# Side-chain edits in a nanobody against a Myxococcia DUF1993 protein

The nanobody covers a surface of a DUF1993 domain-containing protein from Myxococcia that is made of two loops and a helical stretch, where aromatic rings lie among polar side chains and accessible backbone. All structures here are computed, and changes in binding are judged by prediction rather than by experiment.

Target sequence, possibly one domain of the protein: MSSNLYDATVPIFTKHLTGANKWLDKAAAFAEAKKFDVQVLMDARLAPDQYHFIKQIQGACDQAKYTVAKLTGKEPPSHPDNERTINEVRARLKTAVDYLGTFKREEFNGAEERACKHTWMPASLRGGDYLDHFCLPNFHFHMTTAYAILRHNGVDVGKNDYIVELPFPKT

Starting nanobody: QVQLQESGGGLVQAGGSLRLSCAASGNIYSIAFMGWYRQAPGKEREFVAGILYDELFYADSVKGRFTISRDNAKNTVYLQMNSLKPEDTAVYYCAAFSFQFEELYWGQGTQVTVSS

Predicted starting complex, target first:
């Protein structure tokens, strides 16, 4: 589909992370209507041994950050996982989107064949396989889990809050 | 949380053998990777051998000399080190990675010293 991994990463991660702000708006409105503190939703989890909502968002932001950094051969900035409130989650999403916005399309030239590795990996992956087999699955796992925490608790989010934009050709 | 306990290090003459063990405890059901890294003085920690799911991986420098294996009943991985060379001298660390917690866990390390 795309001939440059920029097109498969920066605009895609950006629209999904931006869309999560609308989920936060719906979560806040739901908590207000039901007369409980939205913090309960920020701390909620699907299972006792899975990460809570805030950590799922942190994980998605980190995956987007590491993906573009590794594919372009850059050292990613540090984003400490110290958010505790809904407004701090909004700030974390903005930080991730702002970082994604610093990338230019030409920085991804050659990214498909760049050797990408995390410490736990026994060997490097070429950039295309790194993106397709690890980065995208992990990003959507975190995003979908965050979505599911809200949906499971009764927040009015559906598939149209996840699939937010389609890039139809202009003619 | 996952805790890792190494054992089996020591002093051995070149050409000798050692077997390292790493027992995992805690929330072990989400571990996808277990393996061994080593760090010689003044050098970076480097991958030695690992099991990712059921696939075995070895660094080129140890292929044919080292064998990694797993005993699922004991939640333990082993590193059989044969034909040891002085350049194998290092602190050997057990590591485990959990996708569920997105954490890389490390043991305390065990010293392996190979004398000429």
């Amino acid at each position: 589909m795309s001939s440059n991994l920029y097109d498969a990463t920066v605009p895609i991660f950006t629209k999904h992370l931006t869309g999560a702000n609308k989920w936060l708006d719906k979560a806040a409105a739901f908590a207000e209507a039901k007369k409980f503190d939205v913090q309960v939703l920020m701390d909620a989890r699907l299972a006792p041994d899975q990460y809570h909502f805030i950590k799922q968002i942190q994980g998605a932001c980190d995956q987007a950050k590491y993906t573009v950094a590794k594919l372009t051969g850059k050292e990613p900035p540090s984003h400490p996982d110290n958010e505790r409130t809904i407004n701090e989650v909004r700030a974390r999403l903005k930080t991730a989107v702002d970082y994604l916005g610093t990338f230019k399309r030409e920085e991804f030239n050659g990214a498909e064949e760049r050797a990408c590795k995390h410490t736990w990996m026994p060997a490097s992956l070429r950039g295309g396989d790194y993106l397709d087999h690890f980065c995208l699955p992990n990003f959507h796992f975190h995003m979908t889990t965050a979505y599911a925490i809200l949906r499971h608790n009764g927040v009015d989010v559906g598939k149209n809050d996840y699939i937010v934009e389609l890039p139809f050709p202009k003619t | 949380q996952v805790q890792l306990q190494e054992s089996g290090g020591g002093l051995v003459q070149a050409g000798g053998s050692l077997r390292l063990s790493c027992a995992a405890s805690g929330n072990i059901y989400s571990i996808a990777f277990m393996g061994w890294y080593r760090q010689a003085p003044g050098k970076e920690r480097e991958f030695v051998a690992g099991i990712l799911y059921d696939e075995l991986f070895y660094a080129d420098s140890v292929k044919g000399r080292f064998t990694i294996s797993r005993d699922n009943a004991k939640n333990t991985v082993y590193l059989q080190m044969n034909s040891l060379k002085p350049e194998d001298t290092a602190v050997y660390y057990c590591a485990a990675f959990s996708f569920q917690f997105e954490e890389l866990y490390w043991g305390q390390g065990t010293q392996v010293t190979v004398s000429s």

Residues are numbered sequentially along each chain, without an antibody numbering scheme. On the target, one loop carries D49, Q50 and Y51, another runs from T119 through W120 to P122, and the helical part holds F134, N138, F141 and H142. The nanobody's CDR3 reaches all three regions, while CDR2 and the framework meet the W120 loop. Every edit is to the nanobody, and each design is built from and compared with the working design, the best so far.

## CDR3 at the helix and CDR2 at the proline

E102R+E103V, in CDR3, is predicted to impair binding severely. In the starting design, E102 hydrogen-bonds to target N138 and H142, while E103 only grazes target Y51. The variant cannot be placed with confidence. Arginine reverses the charge and cannot accept hydrogen bonds as a carboxylate does, a plausible cause, although the valine may contribute.

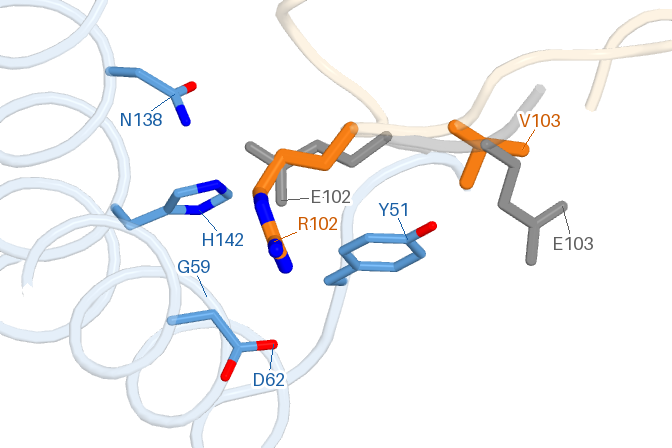
E102R+E103V near target Y51, N138 and H142, with old side chains in gray, new ones in orange and target residues in blue. Each close-up shows one of several predicted models, with close polar atoms joined by dashes; some don't hold up in repeat predictions, and the text doesn't count them.

A large loss of binding is also predicted for F101Y+E102L. F101 originally rests against target D49 and Y51 and hydrogen-bonds to Y51 through its own backbone. No reliable binding position emerges for the variant. Tyrosine retains the ring, whereas leucine cannot make the hydrogen bonds of E102, so the leucine is the likelier cause.

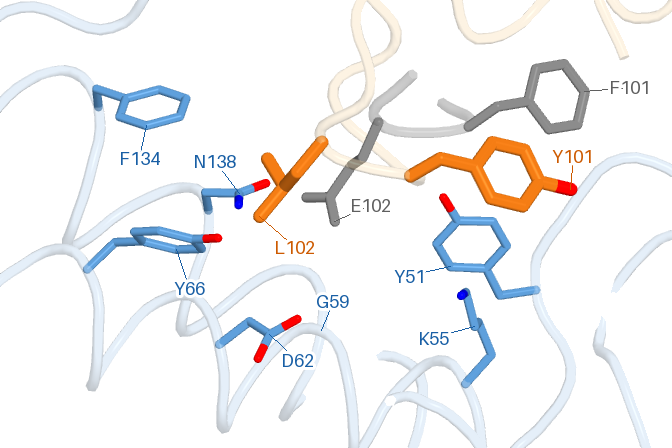
F101Y+E102L with target Y51, F134 and N138.

F33W+F57S+F99I+F101L, spanning all three CDRs, is predicted to impair binding greatly. Beforehand, F33 in CDR1 brushes target W120 and P122, F57 in CDR2 covers P122, and F99 in CDR3 lies against target W120 and F134. With these rings and F101 replaced together, the modelled complex is uncertain and no single edit can be blamed.

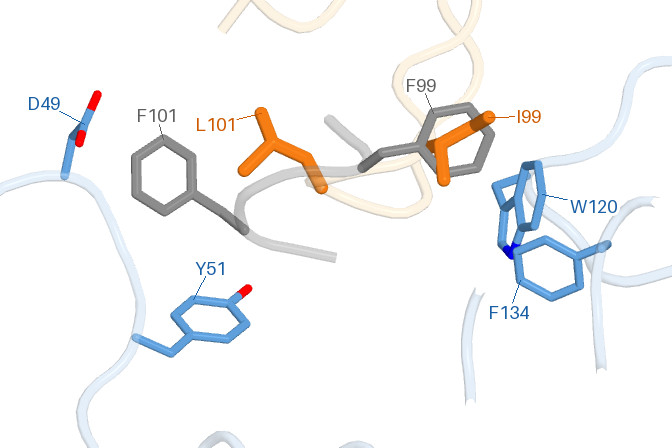
F99I and F101L beside target D49, Y51, W120 and F134.

E102S alone is predicted to impair binding. Serine makes only glancing contact with target Y51, N138 and H142, and the glutamate's hydrogen bonds disappear. The position appears to need a longer polar side chain to reach the helix.

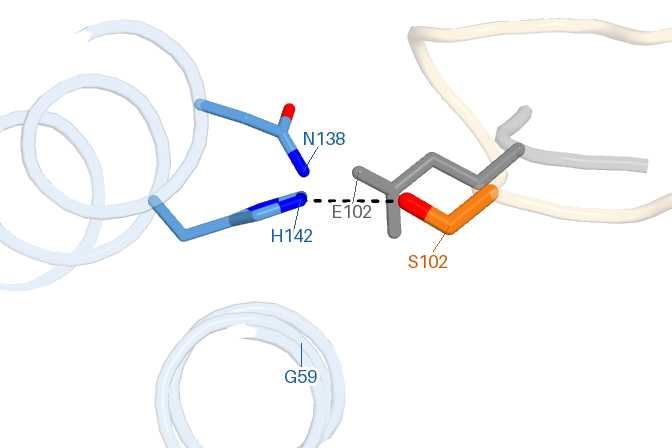
E102S facing target N138 and H142.

For F57S alone, the prediction is sharply impaired binding. The phenylalanine had covered target P122, and without it the nanobody finds no dependable placement. Aromatic faces stack well against proline rings, and a small polar serine probably cannot substitute. This edit could by itself explain the loss in the preceding four-edit design.

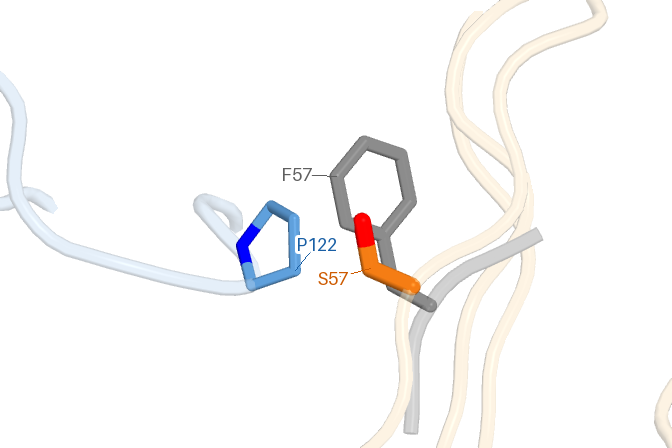
F57S next to target P122.

## The aromatic contacts around both target loops

F97W+F101Y, in CDR3, is predicted to improve binding and becomes the working design. W97 lies against target W120 as F97 did, with a broader ring system. Y101 keeps the backbone hydrogen bond and ring contact with target Y51, though it no longer leans on D49. The gain cannot be divided between the edits, but tyrosine is evidently tolerated at 101, which points further to E102L in the earlier pair.

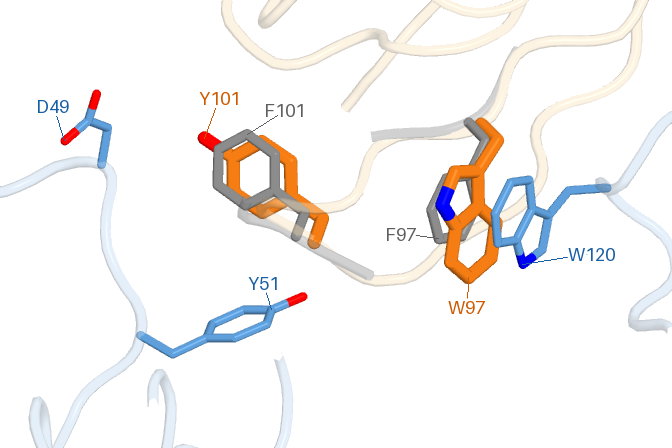
F97W+F101Y with target D49, Y51 and W120.

F33I+Y101R+E103R+L104Y is predicted to impair binding heavily. In the working design, F33 sits against target P122, Y101 and more faintly E103 meet target Y51, and L104 in CDR3 rests on target T119 and W120. The variant's position is unresolved. Lost rings, added positive charge and extra bulk at 104 are all possible causes.

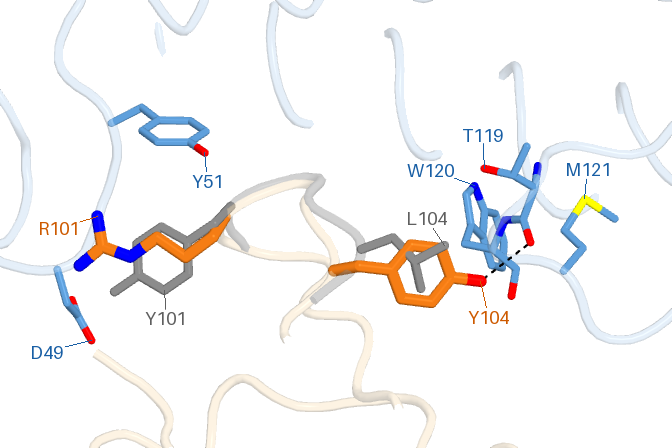
Y101R and L104Y near target D49, Y51, T119 and W120.

With F33S+L104P, predicted binding is again much impaired, and no trustworthy complex forms. Both edits shrink nonpolar side chains that touch the target's W120 loop, F33 at P122 and L104 at T119 and W120. Proline may also distort the CDR3 backbone.

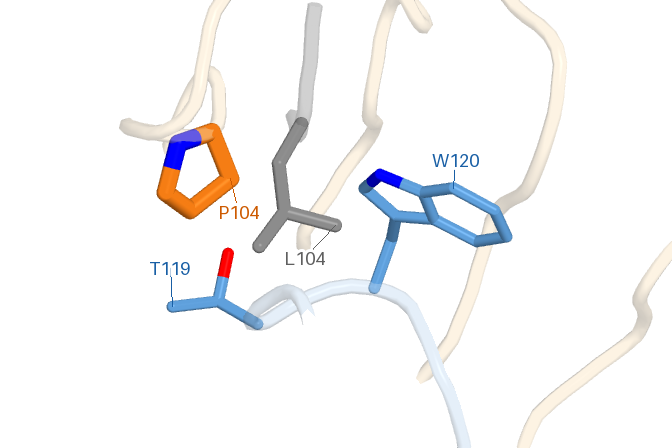
L104P beside target T119 and W120.

L52I+F57L+W97V+Y101N is predicted to impair binding markedly. L52 in CDR2 had touched target W120 and P122, while F57, W97 and Y101 had set rings against target P122, W120 and Y51, respectively. The variant has no clear binding position, plausibly because so much aromatic surface goes at once.

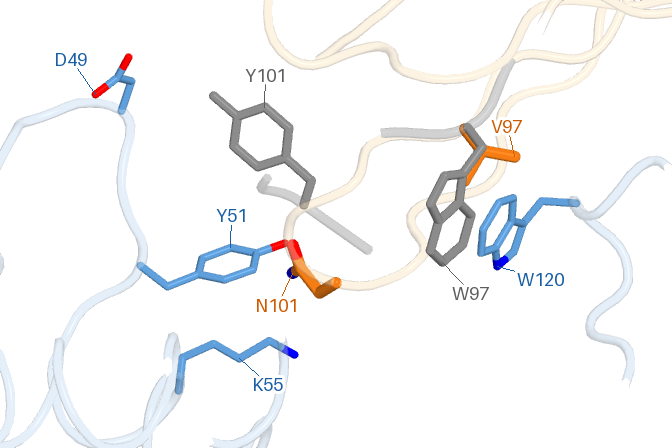
W97V and Y101N, laid onto the earlier design's pose, with target D49, Y51 and W120.

F57D+Y101L brings a steep predicted loss of binding. It replaces the ring over target P122 with a charge and the ring at target Y51 with an aliphatic group, leaving the complex poorly defined. The aspartate may suffice, given the result with serine there, but the leucine is not tested alone.

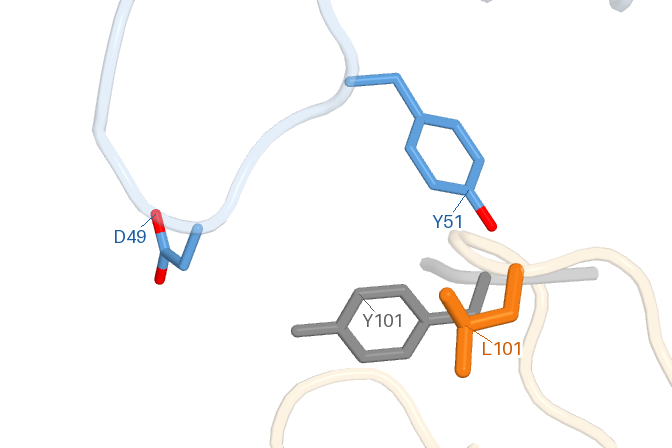
Y101L near target D49 and Y51.

## CDR1 and CDR3 around target W120 and F134

F33V is predicted to impair binding. Valine touches target W120 instead of P122, and the nanobody's L52 loses its own contact with W120. The short, branched side chain may fill this space less well and unsettle its neighbor.

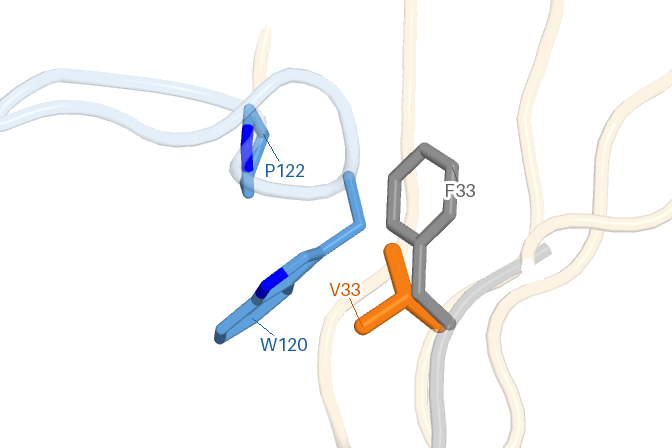
F33V with target W120 and P122.

The edit F99Y is predicted to impair binding drastically. F99 had nestled against target W120 and F134, but tyrosine holds no lasting contact with the target, and the nanobody's F33 also leaves target P122. The added hydroxyl may be too bulky or too polar for this spot.

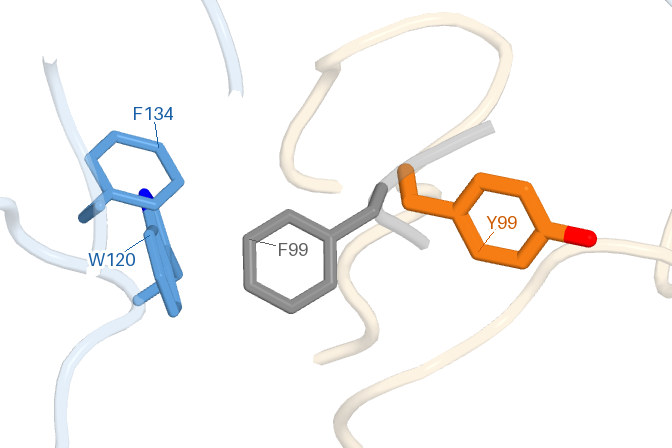
F99Y with target W120 and F134.

F99L is predicted to improve binding and is carried forward. Leucine itself only skims target F134, but the nanobody's W97 now reaches that residue as well as W120. A smaller nonpolar side chain at 99 may leave room for the neighboring ring to settle, which would also fit the poor result with tyrosine.

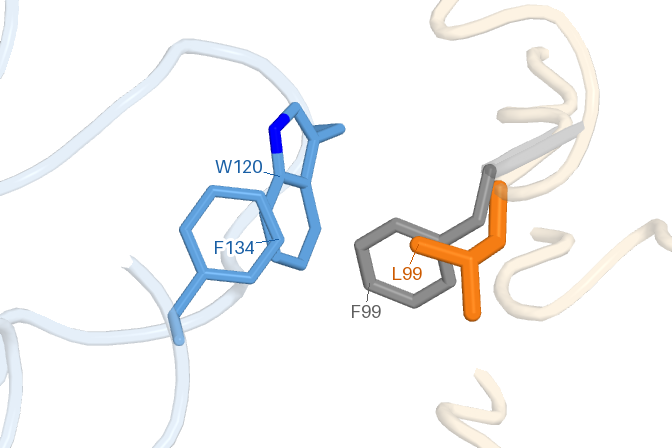
F99L with target W120 and F134.

## CDR1 and CDR3 across the two target loops

Binding is predicted to improve with F33L+Q100E, and both edits join the working design. L33 gives up the phenylalanine's contact with target P122 and lightly touches W120. In CDR3, E100 loses the glutamine's hydrogen bond to the backbone of target D49 and merely brushes D49, Q50, Y51 and F141. Meanwhile, the nanobody's Y29 moves against D49 and bonds to its backbone. Any benefit seems indirect, since both edited residues make weaker contacts than before.

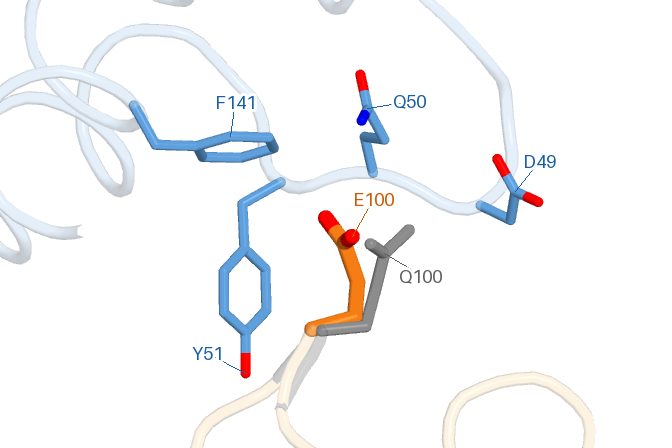
Q100E among target D49, Q50, Y51 and F141.

W97Y+E103I is predicted to leave binding essentially unchanged and is not kept. Y97 stays against target W120 but lacks the tryptophan's contact with F134. I103 grazes target Y51, where E103 had no persistent contact, and the nanobody's Y29 loses its hydrogen bond to target D49. These shifts may roughly cancel.

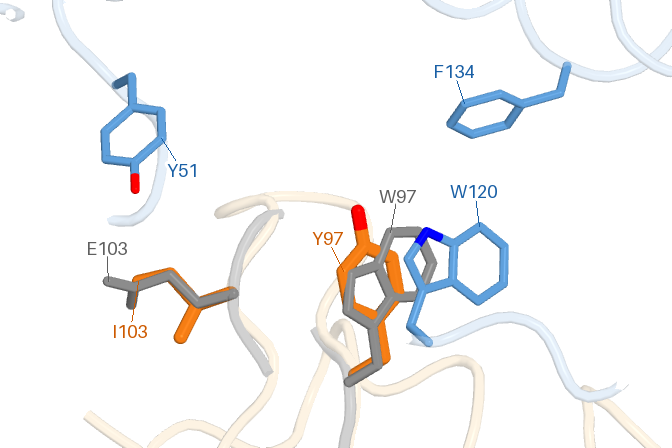
W97Y+E103I with target Y51, W120 and F134.

A32V+M34R+W97Y+E103I is predicted to improve binding and becomes the working design. Y97 again forgoes target F134, but now hydrogen-bonds to W120 as well as resting against it, while I103 still grazes target Y51. CDR1 positions 32 and 34 make no sustained target contact before or after. They are nevertheless the only differences from the previous design, so together they may help position Y97, by a route the contacts do not reveal.

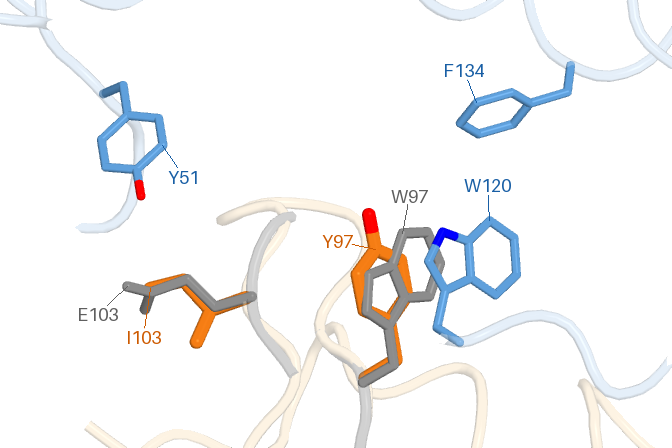
W97Y and E103I from the four-edit design, with target Y51, W120 and F134.

F57L+L99I is predicted to impair binding and is not kept. L57 still meets target P122, and I99 skims target F134 as leucine did. The nanobody's framework residue Y37 shifts its hydrogen bond from the backbone of target T119 to that of W120. Leucine may cover the proline less well than a ring does, but the edits are not separated and the contacts explain little.

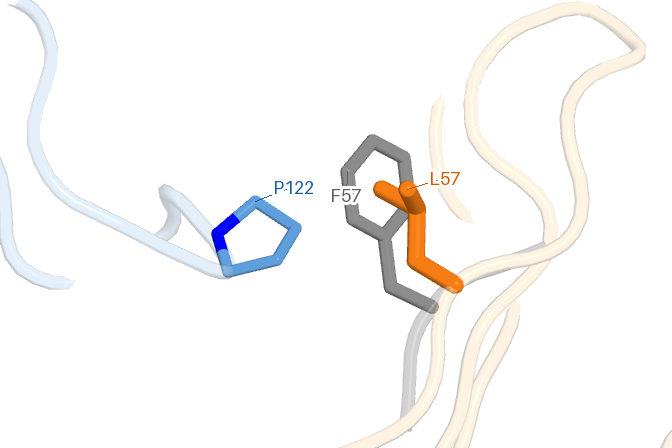
F57L next to target P122.

## The resulting interface

The best design overall carries A32V+F33L+M34R+F97Y+F99L+Q100E+F101Y+E103I relative to the start. Its modelled interface is confident, and its binding is predicted to be greatly improved.

Final nanobody: QVQLQESGGGLVQAGGSLRLSCAASGNIYSIVLRGWYRQAPGKEREFVAGILYDELFYADSVKGRFTISRDNAKNTVYLQMNSLKPEDTAVYYCAAYSLEYEILYWGQGTQVTVSS

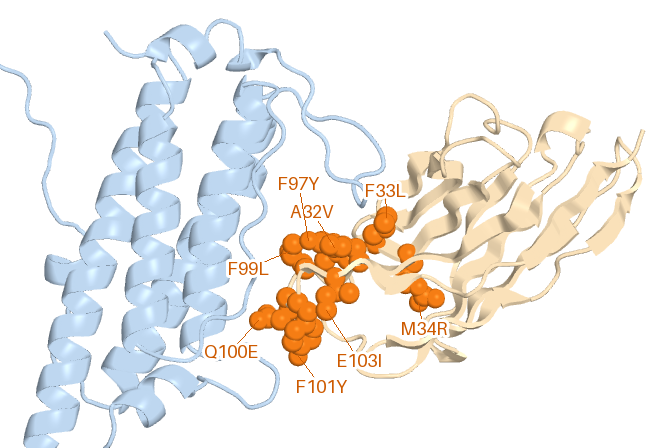
The whole final complex, with the target in pale blue, the nanobody in pale orange and side chains that differ from the start as orange spheres.

The predictions favor a binder that wraps the target's W120 loop in nonpolar side chains. Nanobody F47, L52 and F57 cover target P122, with phenylalanine the preferred residue at 57. L33, L104 and an aromatic residue at 97 surround target W120, where tyrosine can add a hydrogen bond, and Y37 bonds to the backbone of target T119. At the other loop, the predictions favor an aromatic residue at 101, with Y101 lying against target D49 and Y51 and hydrogen-bonding to both. At the helix, they favor glutamate at 102, bonded to target N138 and H142. Leucine suits position 99, near target F134.

The clearest edits to avoid, each predicted to impair binding on its own, are serine at 57 or 102, valine at 33 and tyrosine at 99. Replacing the ring at 101 with a nonaromatic residue, or replacing L104, also accompanies large predicted losses, though only in combination with other edits.